Mutating a nanobody against a bacterial SWIB domain-containing protein

The target is a bacterial SWIB domain-containing protein: MAKENSAFMKPLKVSPELAAIVGAGPMPRSEVVKKLWMYIKGDEYENDAGKKGSDLRKGPTLQDSKNKRNINADEALKKVFDGKAVVNMFEMTKLVSKHLS

The starting nanobody, numbered sequentially along its chain: QVQLVESGGGSVQAGGSLRLSCAASGNTSSIDAMGWFRQGPGKEREGVASIFTEPGIAYYTDSVKGRFTISQDNAKNTIYLQMNSLKPEDTAMYFCAGMRLRRRGRRFTLTITYWGRGTQVTVSS

The two are predicted to dock like this:
Amino acid sequence: MAKENSAFMKPLKVSPELAAIVGAGPMPRSEVVKKLWMYIKGDEYENDAGKKGSDLRKGPTLQDSKNKRNINADEALKKVFDGKAVVNMFEMTKLVSKHLS
Amino acid sequence: QVQLVESGGGSVQAGGSLRLSCAASGNTSSIDAMGWFRQGPGKEREGVASIFTEPGIAYYTDSVKGRFTISQDNAKNTIYLQMNSLKPEDTAMYFCAGMRLRRRGRRFTLTITYWGRGTQVTVSS
Repeated sequence: MAKENSAFMKPLKVSPELAAIVGAGPMPRSEVVKKLWMYIKGDEYENDAGKKGSDLRKGPTLQDSKNKRNINADEALKKVFDGKAVVNMFEMTKLVSKHLS
Repeated sequence: QVQLVESGGGSVQAGGSLRLSCAASGNTSSIDAMGWFRQGPGKEREGVASIFTEPGIAYYTDSVKGRFTISQDNAKNTIYLQMNSLKPEDTAMYFCAGMRLRRRGRRFTLTITYWGRGTQVTVSS
């Protein structure tokens, strides 16, 4: 119990803005990150069985073609990104955390 | 089957630094995230930092933010924990963990599947 009980795994409330991306909470940060990644990859996402394409968003990856560490926000993601059109992976973690409680 | 081997623990004065390493071997393709957990004397084991293998996003518990940095070298199946500005309360056995993210319907559950043997970190005042 204690060794598996961690802040990484406890369910958190999900804001309405973030829920448009990853679905309604509560959910742990681990699930949020996974679903956020699926959303960002879009048609480029590949699951464990090798099936391609995300069921969370249709379209090309939101990763920038010149620098894959940058994310080009769509309208829904901008609401999570404090209105920013482009964020890097480190900024994204910080911004998303504001939408979990 | 995955084996996790930690290294880099030791004794240091408060304010000092240590760098932990955890090398994974075996069927490492089954690992979705790796992380560091710690257990201090008389305390429950707690998560310290984790990193998702893809896209490489890290998460930290509040007490170590700004002081600890987790990183990965996927070519070596190794993660690191750079621990700066160490405090006596950071004294603990530090364990590497391998985690799998399993799909359950429309949800995903992160499960700790593999543990290392641990490496001791002792911070004296």

However plausible they seem, all structures and binding effects here are computed predictions, and none has been measured.

What does F108A, in the binder's CDR3, do to the starting design? The mutant ranks far lower. Phe108 lies against the target's Glu31, Lys34, Lys35 and Met38, with a backbone hydrogen bond to Glu31. With alanine, no reliable binding pose emerges, which suggests that a methyl group cannot replace the ring's broad nonpolar surface.

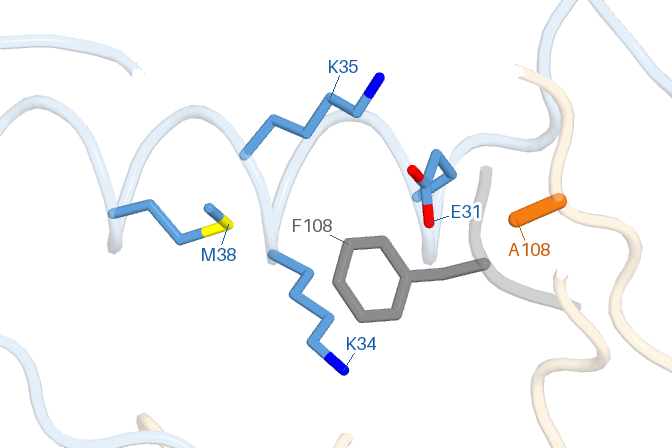
F108A beside target Glu31, Lys34, Lys35 and Met38, with the old side chain gray, the new one orange and target residues blue. These views use one predicted model apiece and draw its polar contacts as dashes; the text goes by what most predictions agree on, which may be fewer bonds.

How does R106Y, in the same loop, compare with the parent, the best design so far? It is predicted to be neutral. Arginine and tyrosine both hydrogen-bond to target Lys35 through their backbone, so the side chain probably matters little.

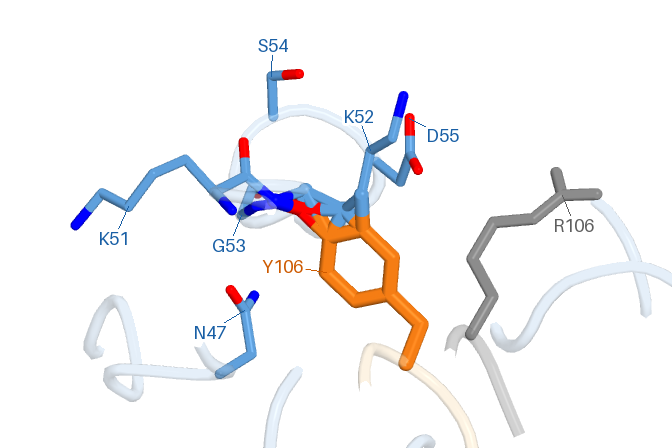
R106Y with target Asn47, Lys51, Lys52, Gly53, Ser54 and Asp55.

What happens next door with R107L? Predicted affinity falls sharply. The binder's Arg107 rests against target Glu31 and forms a salt bridge with it, despite the like charge of target Lys35 nearby. Leucine cannot make that bridge, and the model finds no convincing pose for the mutant.

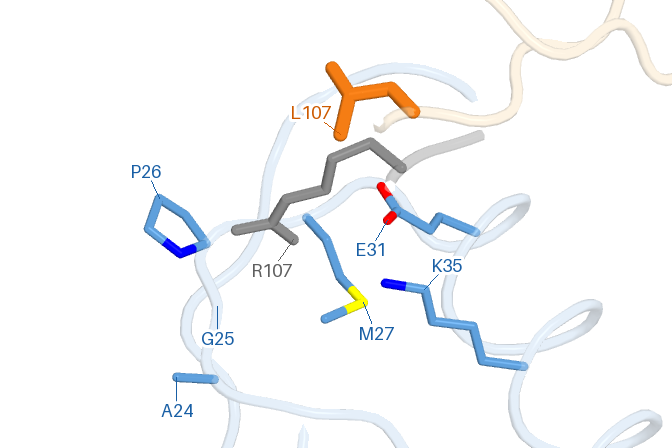
R107L with target Pro26, Met27, Glu31 and Lys35.

How does the binder respond to F108Y? Its rank is essentially unchanged. Tyrosine covers target Glu31, Lys34, Lys35 and Met38 as phenylalanine does, and the shared ring apparently suffices. The backbone hydrogen bond to Glu31 disappears, as does a salt bridge from binder Arg103 to target Asp55, so neither seems essential. The parent keeps phenylalanine.

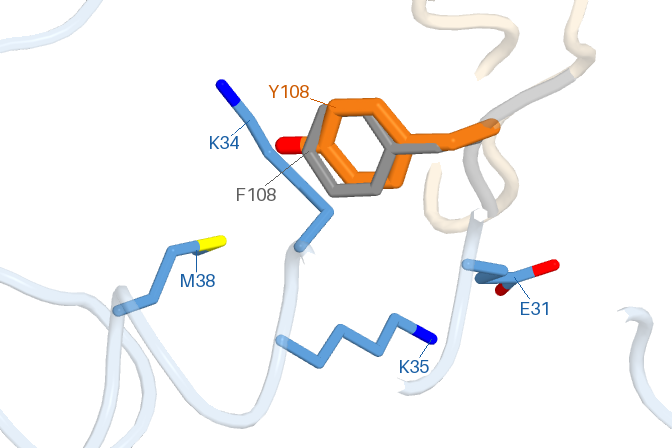
F108Y with target Glu31, Lys34, Lys35 and Met38.

And F108N? This mutation is predicted to be strongly deleterious. The modelled complex becomes too uncertain to assign contacts. Asparagine is short and polar, and alongside alanine and tyrosine it suggests that target Met38 and the hydrocarbon stems of Lys34 and Lys35 need a large, perhaps specifically aromatic, partner.

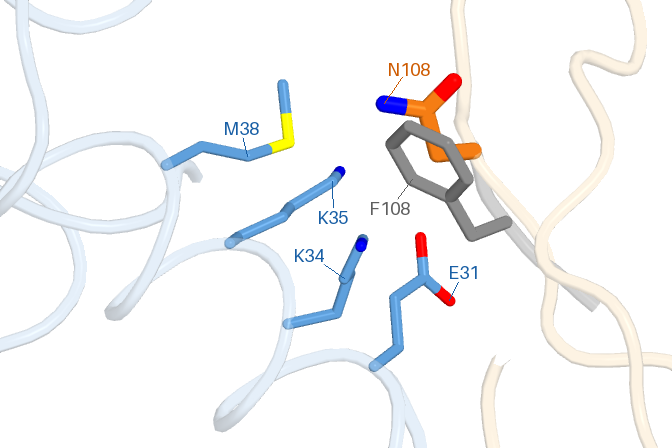
F108N with target Glu31, Lys34, Lys35 and Met38.

What is the effect of R107M? It is predicted to diminish binding greatly, leaving no dependable pose. Methionine has much of arginine's length and flexibility but, like leucine, no charge. The likeliest reading of both mutants is that the salt bridge to target Glu31 matters.

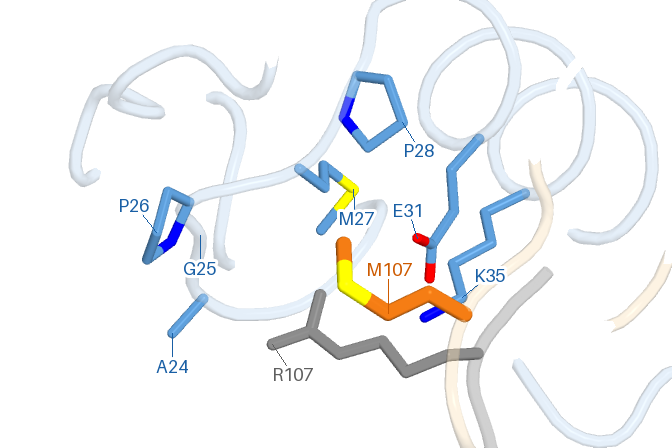
R107M with target Pro26, Met27, Pro28, Glu31 and Lys35.

Where does P55I, in CDR2, leave the design? It ranks higher and becomes the parent. Proline touches target Trp37 and Met89, whereas isoleucine keeps Trp37 and trades Met89 for Leu36 and Met92. Hydrogen bonds appear from binder Glu54 to target Trp37 and from the backbone of binder Ala58 to target Thr93, while Phe108 loses its bond to Glu31. The branched side chain may fit this hydrophobic patch better, and removing proline may let the loop settle.

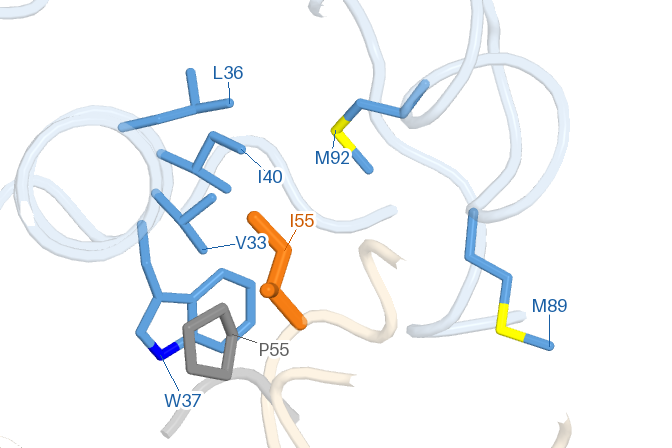
P55I with target Val33, Leu36, Trp37, Ile40, Met89 and Met92.

What does G105N do in CDR3 of this parent? Predicted affinity holds steady. Neither glycine nor asparagine makes lasting contact with the target, so the added amide seems to have nothing to act on. The mutation is not kept.

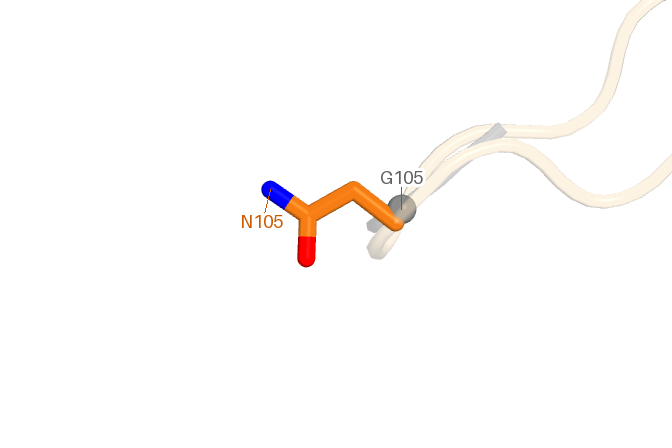
G105N, with the old binder laid onto the new pose and no target residue close enough to draw.

How does F52W fare in CDR2? It is predicted to be deleterious. Phe52 sits against target Ser30 and Val33, while tryptophan shifts to Val33 and Lys34. Binder Phe108 regains its backbone bond to Glu31, but CDR2 loses the contacts of Ile55 with target Leu36, Ile57 with Met92, and Ala58 with Thr93. The larger ring probably nudges the loop out of place.

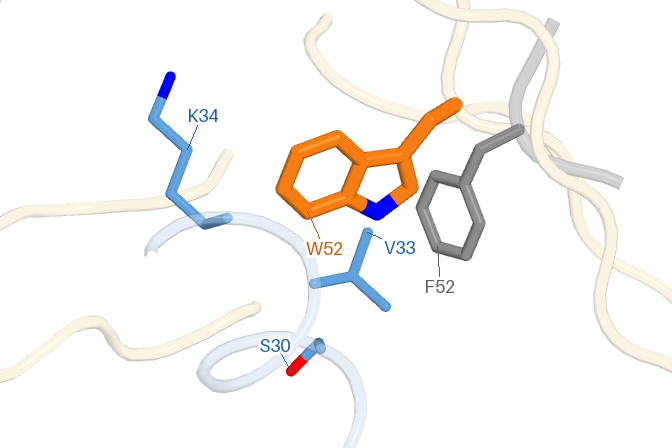
F52W with target Ser30, Val33 and Lys34.

What about G56W, further along that loop? It is predicted to boost binding and is carried forward with P55I. Glycine only grazes target Met89 and Thr93, but tryptophan spreads across Arg69, Met89 and Phe90. An indole suits both nonpolar neighbours and arginine's flat charged group, so it plausibly covers surface that was unused. A salt bridge also forms between binder Asp32 and target Lys34.

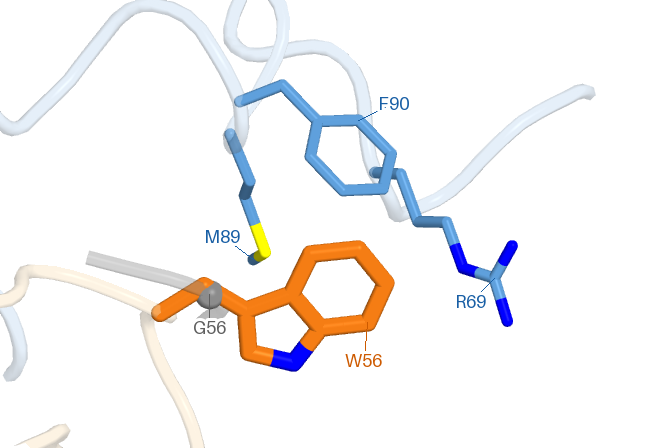
G56W with target Arg69, Met89 and Phe90.

What follows from F52D on this parent? The mutant ranks far lower. Aspartate keeps phenylalanine's contact with target Val33 but not with Ser30. Binder Ile57 gains a contact with Thr93, yet Ile55 leaves Leu36 and Met92, and the bridge from Asp32 to Lys34 breaks. A small charged group is probably a poor match for valine, and together with F52W this suggests that the site needs a nonpolar group of about phenylalanine's size.

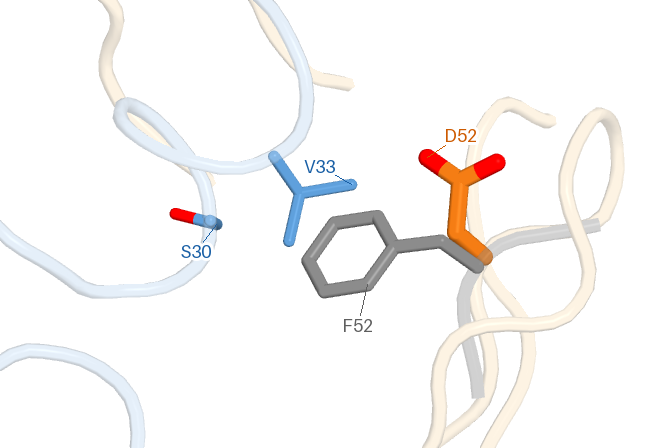
F52D with target Ser30 and Val33.

How does R100K, in CDR3, affect the design? It is predicted to be neutral. Lysine forms a salt bridge with target Asp48 just as arginine does, so either positive side chain appears to serve. Arginine stays.

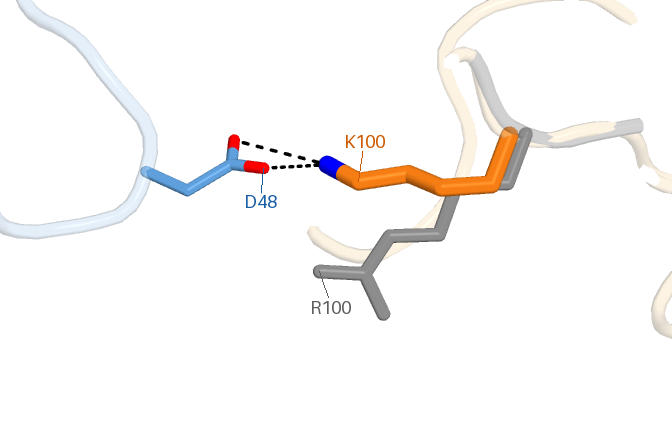
R100K with target Asp48.

What comes of reversing a CDR2 charge with E54K? Predicted affinity rises, and the mutation joins P55I and G56W in the parent. Glutamate and lysine both lie against target Trp37, so the direct contacts do not explain the gain, although lysine's long stem and positive tip may suit an aromatic ring better. Elsewhere, binder Asp32 now rests against target Lys34, and Phe108 recovers its backbone bond to Glu31.

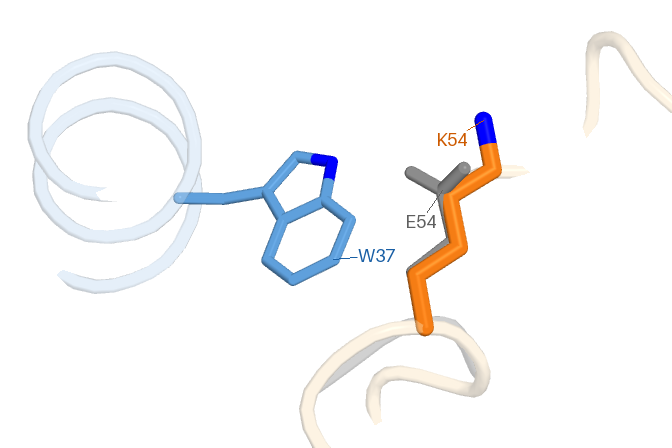
E54K with target Trp37.

What does F52D do with Lys54 in place? It is again predicted to diminish binding severely. Aspartate retains target Val33 and loses Ser30. Binder Ile55 picks up Val33, but Ile57 parts from Met92, Ala58 loses its bond to Thr93, and Asp32 no longer rests against Lys34. Each substitution at position 52 disturbs other CDR2 contacts, suggesting that phenylalanine helps seat the loop.

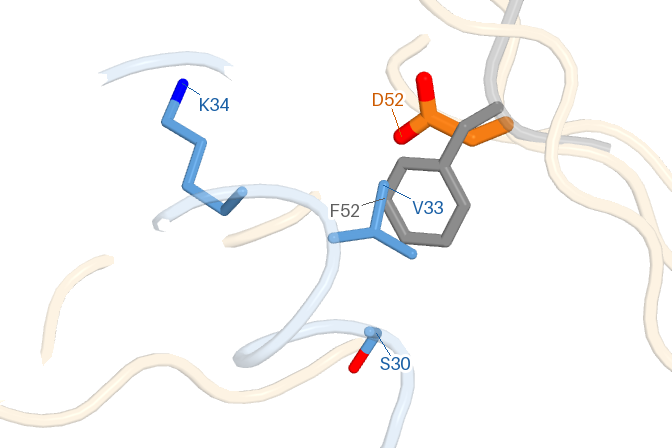
F52D with target Ser30, Val33 and Lys34.

How does F108A behave now that CDR2 carries three mutations? Predicted affinity drops steeply. Without the ring against target Glu31, Lys34, Lys35 and Met38, there is once more no trustworthy pose. The gains in CDR2 apparently cannot make up for this CDR3 anchor.

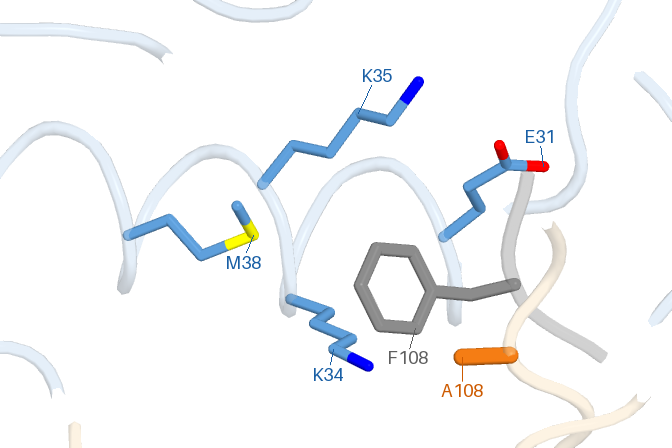
F108A with target Glu31, Lys34, Lys35 and Met38.

What does D32E, in CDR1, change? The mutant ranks about level with the parent, which is retained. Glutamate preserves the salt bridge to target Lys34 but not aspartate's snug contact with it. Binder Phe108 loses its backbone bond to Glu31, while Arg107 is no longer close to the like charge of Lys35. These shifts may offset each other, or simply matter little.

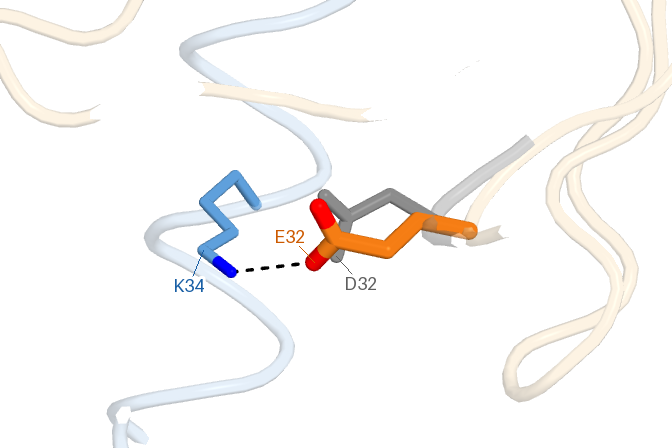
D32E with target Lys34.

The best design overall carries E54K, P55I and G56W, all in CDR2. It ranks far higher than the starting nanobody, and its interface is predicted with confidence.

Its sequence is: QVQLVESGGGSVQAGGSLRLSCAASGNTSSIDAMGWFRQGPGKEREGVASIFTKIWIAYYTDSVKGRFTISQDNAKNTIYLQMNSLKPEDTAMYFCAGMRLRRRGRRFTLTITYWGRGTQVTVSS

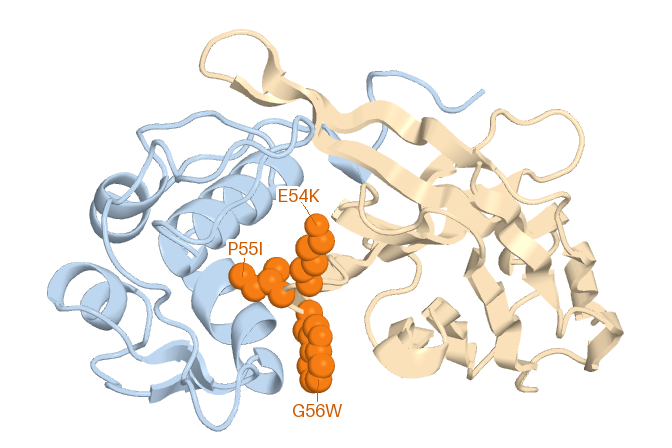
The final complex, with the target pale blue, the binder pale orange and the side chains that differ from the start as orange spheres.

What, then, does this target want from a binder? Along the target helix running from Ser30 to Met38, the predictions favor phenylalanine or tyrosine at binder position 108, arginine at 107 to pair with Glu31, and phenylalanine at 52 against Ser30 and Val33. On the adjoining, largely hydrophobic surface, they favor isoleucine at 55 for Leu36, Trp37 and Met92, tryptophan at 56 for Arg69, Met89 and Phe90, and lysine over glutamate at 54 beside Trp37.

Either acidic residue at binder position 32 can pair with target Lys34, and either arginine or lysine at 100 with Asp48, while 105 and 106 tolerate the substitutions tried. The modelled interface also uses binder Phe37, Ser50 and Tyr59 around target Phe8, and Leu101 and Leu110 around Ser30, though no mutant tests them. The predictions argue against a small side chain at 108, an uncharged aliphatic one at 107, and either a small acidic group or a bulkier ring at 52.